# Shaping a minibinder against a bacterial DUF433 protein

A lone proline sits in a loop at a binding site otherwise built from helices. The site belongs to a bacterial DUF433 domain-containing protein, and the starting design was a helical minibinder of 92 residues.

Target, possibly one domain of the full protein: MTLNDRASYEIRIVRDPRILAGKPVVKGTRVPVEIVLAKLAENPNVDELFADYPRLTIEDVKACLEYARTLVEHSGRRRRIGGLAGA

Starting binder: MSSESESEEEREILRKILGALRALFLYLLNNGPEFSPPVRRRLMSSYEDLREEIENFDEEEFEEVLRKVQRFFDELQKVMEIAKKKKKKKKS

Folding the sequences together gives this model.
């Protein structure tokens, strides 16, 4: 278990009910994780992302990816259990 | 509303994550000259595989593509950690 991996996204991605109704945002920027990912999926040039959001860093991008990966992993697992029960 | 609709959402999310990982990889290639040539070739090959799989994967392949995405991400994290350590030693 590496503390650095957990600290990488858990301290960089925050939820605040006062910010976008609690959507996950990059700490200190108010930029939603979903916006970071959507922009990079549309345009893989990270330097253009940084021009639009100059407070973002490459570590923030990594944190967004780590966060999103865990959401997809959990979603797929729950979906499988539910789908098998209904068939 | 159906399982097909949620599967479509999961594919869209995976495409976004894969696209963002591609962006991270390209960024590191352009701004991280500390990749060794064998590591760069391995990551380039993985990137090309993922690029094609995002275009052609089936629902049955979703979890396999996800595992490949995780593996690719793990490899990028290892490269980033090595680069950070070399940067710190160079400065210290």
């Amino acid at each position: 278990m590496t503390l650095n991996d957990r600290a990488s996204y858990e301290i960089r991605i925050v939820r605040d009910p006062r910010i976008l109704a609690g959507k996950p945002v990059v700490k200190g920027t108010r930029v939603p994780v979903e916006i970071v990912l959507a922009k990079l999926a549309e345009n893989p040039n990270v330097d253009e992302l940084f021009a639009d959001y100059p407070r973002l860093t490459i570590e923030d991008v990594k944190a967004c990816l780590e966060y999103a990966r865990t959401l997809v992993e959990h979603s797929g697992r729950r979906r499988r259990i539910g789908g098998l029960a209904g068939a | 509303m159906s399982s097909e609709s949620e599967s479509e959402e999961e594919r869209e999310i995976l495409r976004k994550i894969l696209g963002a990982l591609r962006a991270l990889f390209l960024y590191l290639l352009n701004n991280g000259p500390e990749f060794s040539p064998p590591v760069r070739r391995r990551l380039m090959s993985s990137y090309e595989d993922l690029r094609e799989e995002i275009e052609n994967f089936d629902e049955e392949e979703f979890e396999e593509v996800l595992r490949k995405v995780q593996r690719f991400f793990d490899e990028l994290q290892k490269v980033m950690e090595i680069a950070k350590k070399k940067k710190k030693k160079k400065k210290s």

Every structure here, and every verdict on whether binding rose, fell or held steady, was computed rather than measured. A script chose the swaps, always in the binder, and applied them to the running best.

## 1. Positions 20 and 63

The first design put histidine in place of Ala20, which rested against the target's Leu40 and Leu65, and leucine in place of Glu63, which grazed its Gly76. The binder bearing both was predicted to underperform the starting design by far, and they were dropped. No reliable pose emerged. A bulky, polar ring may not fit between those leucines, though neither swap was tested alone.

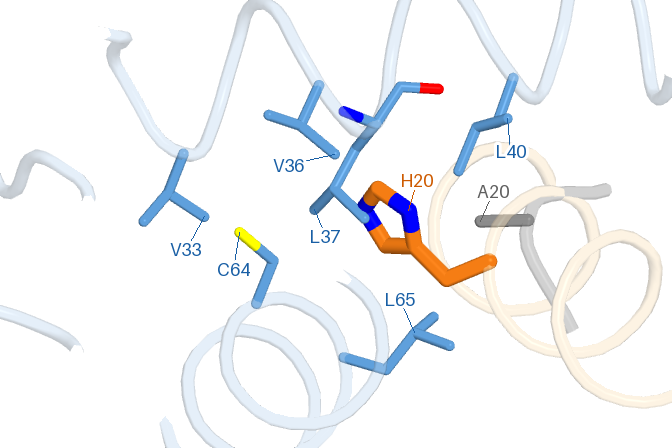
Histidine in place of Ala20, overlaid on the earlier pose near the target's Leu37, Leu40 and Leu65, with the old side chain gray, the new one orange and target residues blue. The close-ups each come from a single predicted structure, whose polar contacts are dashed; the text goes by what most predictions agree on, which may be fewer bonds.

## 2. Position 27

Next came valine in place of Tyr27, whose ring lay against the target's Val46, Phe50 and Ile58. With this swap, binding would probably be severely compromised, so tyrosine stayed. The complex could not be modelled with confidence. Valine is presumably too short to cover that hydrophobic patch.

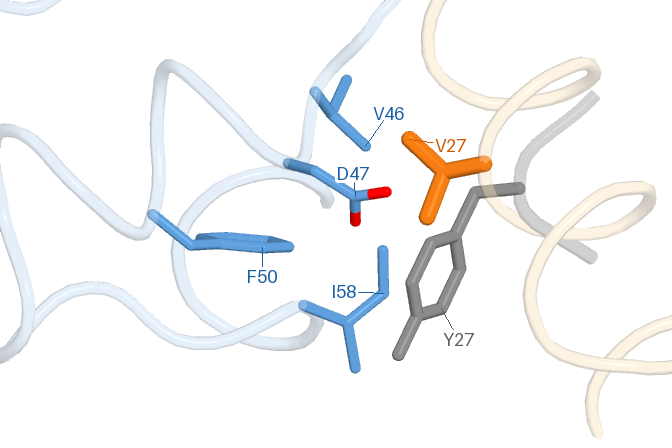
Valine in place of Tyr27, with the target's Val46, Phe50 and Ile58.

## 3. Positions 16 and 77

Threonine went in place of Lys16, which touched the target's Ala41, and asparagine in place of Gln77, which hydrogen-bonded to its Glu66. For predicted binding, the pair was beneficial, and this became the running best. Thr16 and Ala20 now met the target's Leu37, Asn77 made only glancing contacts, and the binder's Glu81 gained a salt bridge to the target's Lys62. Shorter side chains may have let the helices settle better, but the credit cannot be divided.

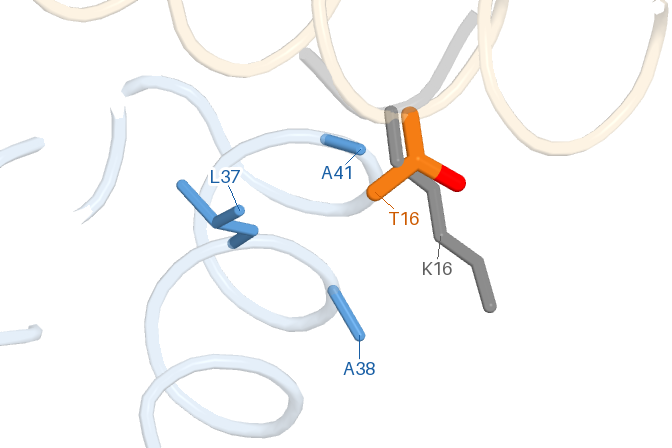
Threonine in place of Lys16, with the target's Leu37, Ala38 and Ala41.

## 4. Positions 23 and 24

This design had serine in place of Ala23, which sat against the target's Leu40 and Pro44, and glutamate in place of Leu24, which touched its Ile58. It fell far below the running best in the prediction and was discarded. No dependable pose was found. Both swaps brought polar groups to a greasy surface, where shedding water was probably costly.

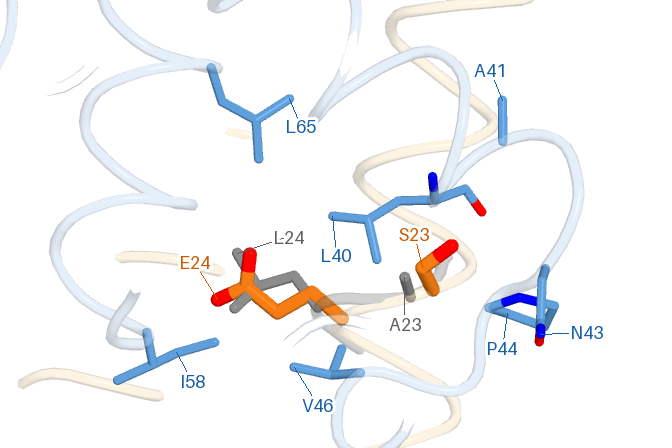
Serine in place of Ala23 and glutamate in place of Leu24, overlaid on the earlier pose near the target's Leu40, Pro44 and Ile58.

## 5. Position 20

Here the swap was valine in place of Ala20, by now nestled against the target's Leu37 and Leu40. Binding would be expected to suffer, so alanine remained. Valine also reached the target's Ala41 and Leu65, but elsewhere the binder lost its Leu26 contact with Pro44 and its salt bridges to Arg69 and Lys62. As with histidine, extra bulk may have pushed the helix out of position.

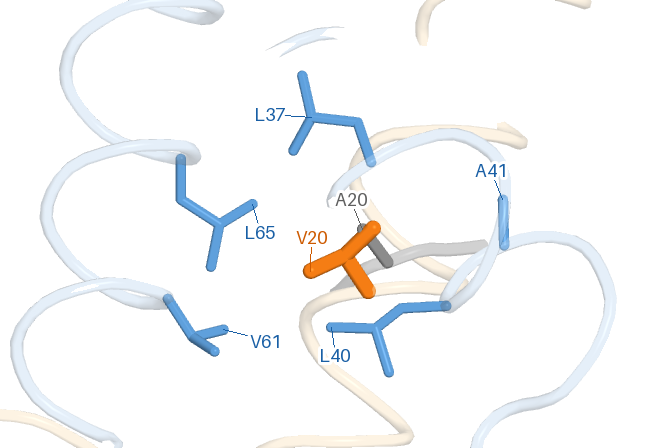
Valine in place of Ala20, with the target's Leu37, Leu40, Ala41 and Leu65.

## 6. Positions 63 and 74

Methionine went in place of Glu63, which leaned on the target's Gly76, and glutamate in place of Asp74, which formed a salt bridge with its Arg69. The combination was computed to be detrimental and was not kept. Met63 only brushed Gly76, Glu74 found no lasting partner, and the binder's Phe73 and Glu81 lost contacts too. Keeping the charge at 74 did not preserve the bridge, so side-chain length may matter.

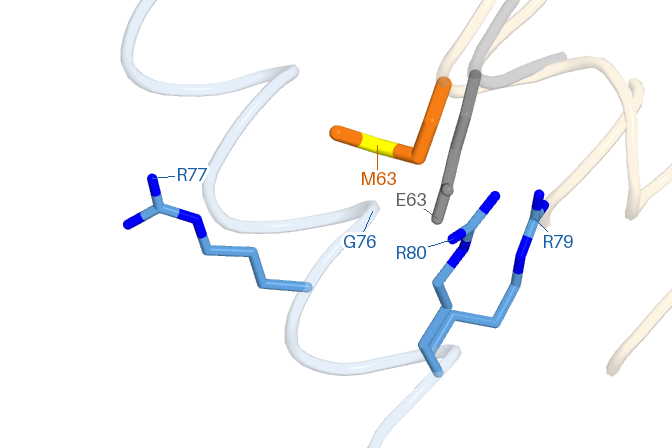
Methionine in place of Glu63, with the target's Gly76, Arg77, Arg79 and Arg80.

## 7. Positions 22 and 74

The swaps were aspartate in place of Arg22, which lay against the target's Pro44, and glutamine in place of Asp74, the partner of its Arg69. This binder was predicted to trail the running best badly and was set aside. Its placement on the target was uncertain. Aspartate lacks arginine's long stem for covering proline, and glutamine cannot form a salt bridge, so either could be responsible.

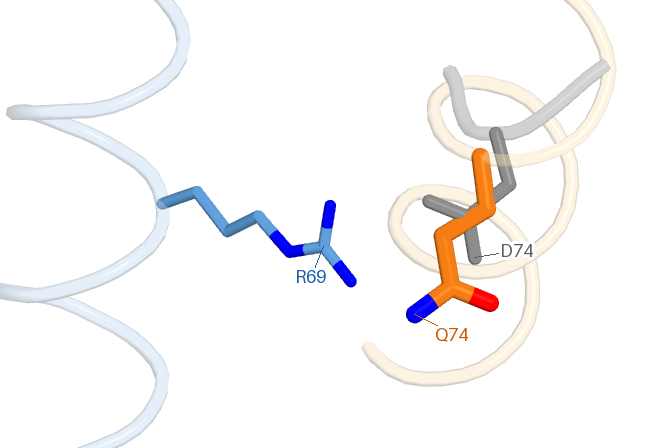
Glutamine in place of Asp74, overlaid on the earlier pose beside the target's Arg69.

## 8. Positions 27 and 81

Phenylalanine went in place of Tyr27, then touching the target's Val46 and Ile58, and glutamine in place of Glu81, paired with its Lys62. Together they would probably weaken binding, and neither was retained. Phe27 kept the same neighbours, Gln81 only skimmed Lys62, and the binder's Phe73 came away from the target's Arg69. The missing hydroxyl or the missing charge could account for the decline.

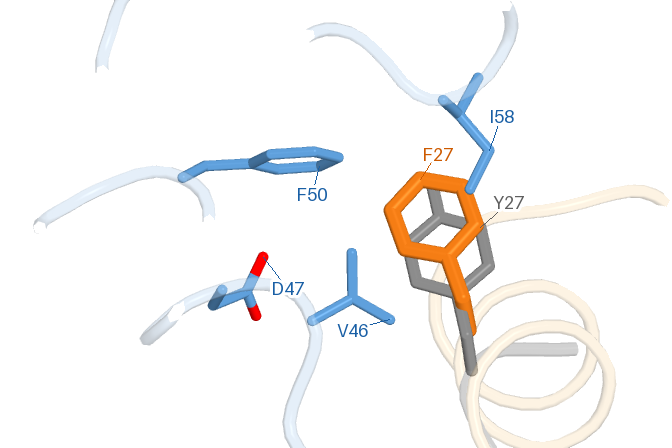
Phenylalanine in place of Tyr27, with the target's Val46, Phe50 and Ile58.

## 9. Position 73

This design carried glutamine in place of Phe73, whose ring lay among the target's Lys62, Leu65, Glu66 and Arg69. The swap was beneficial for modelled binding and joined the running best. Gln73 hydrogen-bonded to the backbone of Leu65 and still rested on Arg69. An amide probably suited these mostly charged surroundings better than an aromatic ring.

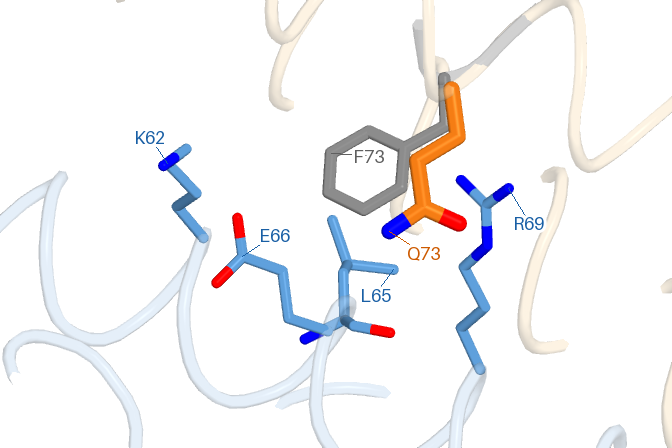
Glutamine in place of Phe73, with the target's Lys62, Leu65, Glu66 and Arg69.

## 10. Position 31

Arginine went in place of Asn31, which had no persistent contact with the target. The resulting binder was predicted to perform like the running best, which stood. Arginine found no partner either, likely explaining the lack of effect.

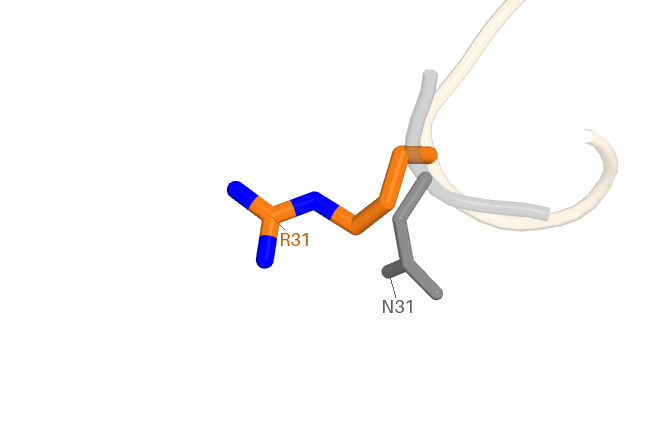
Arginine in place of Asn31, with no target residue near enough to draw.

## 11. Positions 63 and 81

Aspartate went in place of Glu63, which brushed the target's Arg77, and lysine in place of Glu81, which bridged to its Lys62 but also sat near the like-charged Asp5. Binding would probably be about the same, and the swaps were not adopted. Neither new residue held a contact. Losing an attraction and a repulsion together may have evened out.

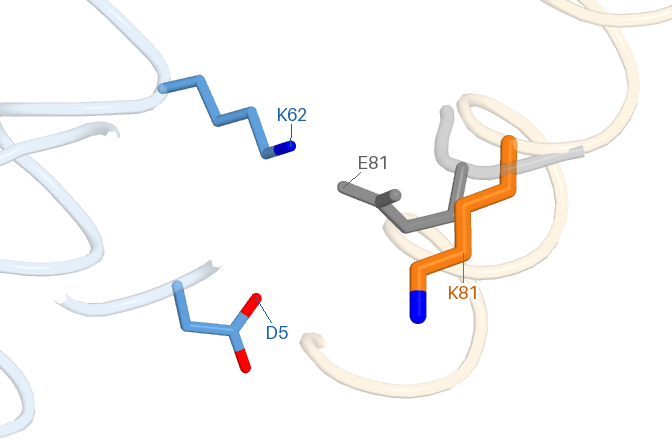
Lysine in place of Glu81, with the target's Asp5 and Lys62.

## 12. Positions 10 and 73

Glutamine went in place of Glu10, salt-bridged to the target's Arg77, and glutamate in place of Gln73, which engaged its Leu65 backbone and Arg69. The pair was detrimental to predicted binding and was dropped. Gln10 lost the bridge, while Glu73 touched Leu65 without the hydrogen bond. A carboxylate cannot donate such a bond and may be repelled by the target's Glu66, though the swap at 10 could share the blame.

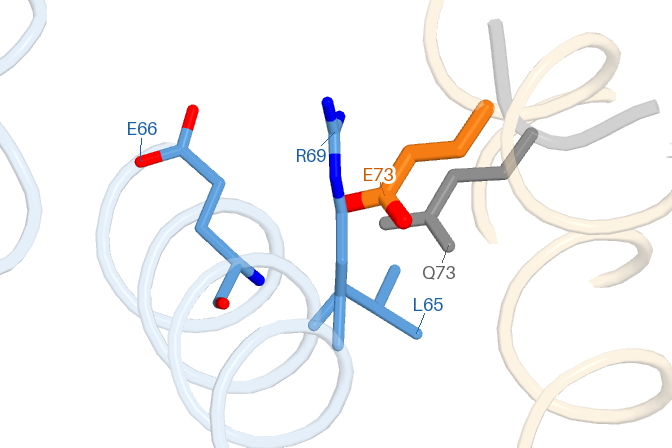
Glutamate in place of Gln73, with the target's Leu65, Glu66 and Arg69.

## 13. Positions 66 and 70

Phenylalanine went in place of Leu66, which touched the target's Val72, and serine in place of Gln70, which lay on its Arg69 and hydrogen-bonded to its Glu73. This binder outperformed the running best in the prediction and succeeded it. Phe66 spread across the target's Arg69, Val72 and Glu73, and Ser70 hydrogen-bonded to Arg69. The binder's Ile17 and Gln73 also gained packing, on Ala68 and Leu65 respectively. The small serine may have made room for the ring, but the two were only tested together.

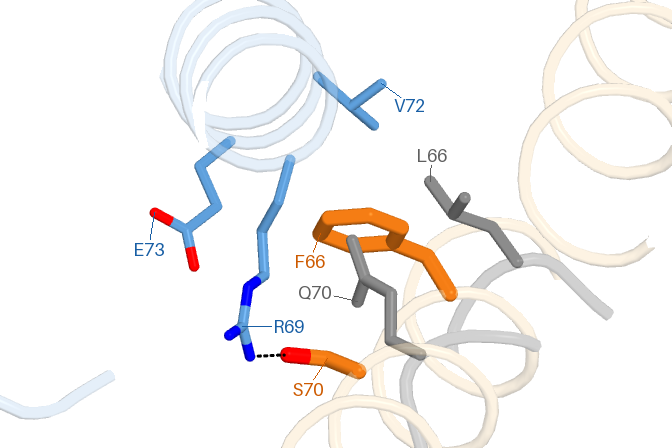
Phenylalanine in place of Leu66 and serine in place of Gln70, with the target's Arg69, Val72 and Glu73.

## 14. Positions 58 and 86

This design had threonine in place of Asp58, in a loop, and methionine in place of Lys86, in the third helix; neither original steadily touched the target. Binding would likely be left much as it was, and the running best stood. The replacements also stayed clear of the target, presumably leaving the interface undisturbed.

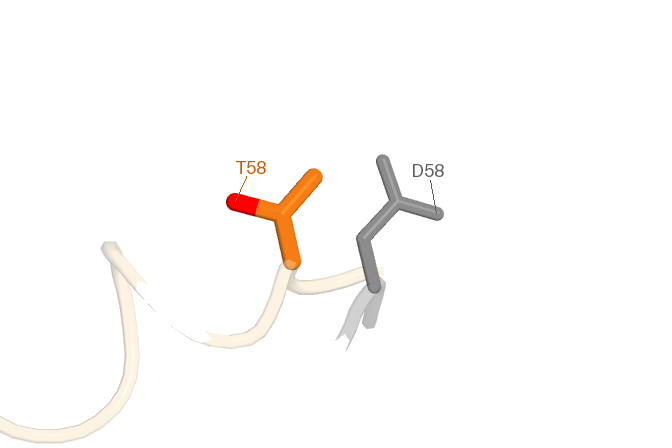
Threonine in place of Asp58, with no target residue within drawing range.

## 15. Positions 3 and 31

Alanine went in place of Ser3 and arginine in place of Asn31, both originally without a lasting target contact. For computed binding the pair was neutral, and it was not carried forward. Ala3 made no contact, while Arg31 this time formed a salt bridge with the target's Asp47. A bridge at the rim may add little because water competes for both charges.

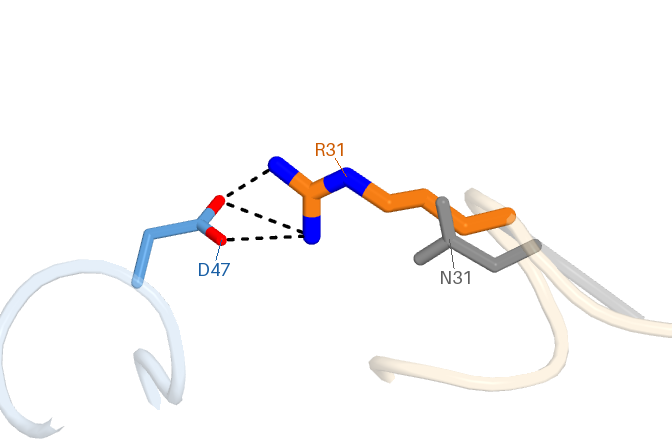
Arginine in place of Asn31, with the target's Asp47.

## 16. Positions 81 and 91

Aspartate went in place of Glu81, now hydrogen-bonded to the target's Asn4 and near its Asp5, and alanine in place of Lys91, which had no steady partner. The design was predicted to match the running best and did not replace it. Asp81 bridged to the target's Lys62 and Ala91 stayed free, so one polar contact seems to have stood in for another.

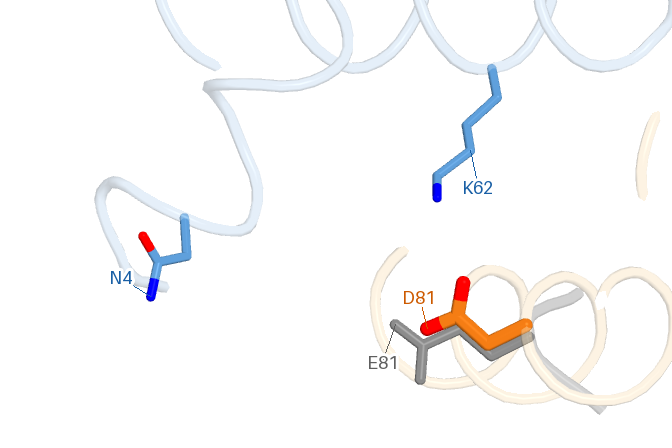
Aspartate in place of Glu81, with the target's Asn4 and Lys62.

## 17. Positions 10 and 43

Leucine went in place of Glu10, now paired with the target's Arg79, and tyrosine in place of Leu43, which lay off the interface in the second helix. Binding would probably be essentially untouched, and neither swap was kept. Leu10 grazed the target's Ser75, and Tyr43 made no stable contact. The Glu10 salt bridge thus appeared dispensable.

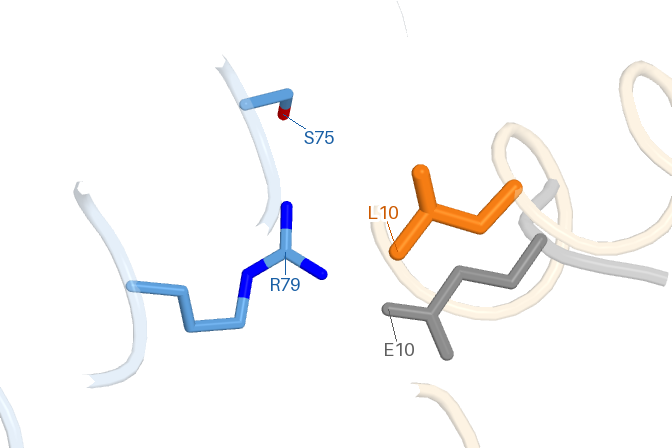
Leucine in place of Glu10, with the target's Ser75 and Arg79.

## What this target wants

The overall best was design 13, carrying Thr16, Phe66, Ser70, Gln73 and Asn77. It was predicted to bind far better than the start, with a confidently modelled interface.

Final binder: MSSESESEEEREILRTILGALRALFLYLLNNGPEFSPPVRRRLMSSYEDLREEIENFDEEEFEEVFRKVSRFQDELNKVMEIAKKKKKKKKS

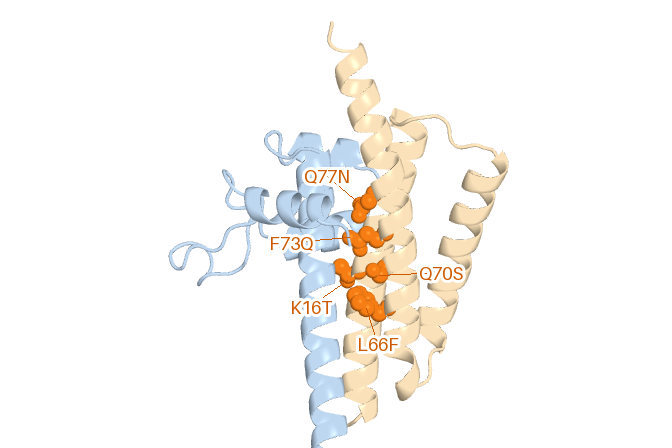
The final complex, with the target pale blue, the binder pale orange and side chains that differ from the start as orange spheres.

On the binder's first helix, the predictions favor a close hydrophobic fit. That means small alanines at 20 and 23 against the target's Leu37 and Leu40, Leu24 on its Ile58, and a large ring, preferably tyrosine, at 27 over its Val46 and Ile58. The binder's Arg22, Ala23 and Leu26 cover the target's Pro44, while Thr16, Ile17 and Leu21 extend the packing.

On the third helix, they favor gathering around the target's Arg69, with an aromatic ring at 66, a small hydrogen-bonding residue at 70, a neutral amide at 73 and aspartate at 74. Of these, only Gln73 was tested alone.

The predictions argue against added bulk at 20 or a small side chain at 27 and, less certainly because the swaps came in pairs, against polar groups at 23 and 24, acids at 22 or 73, and replacing Asp74. Salt bridges from binder positions 10, 31 and 81 appeared to matter much less than fit at the centre.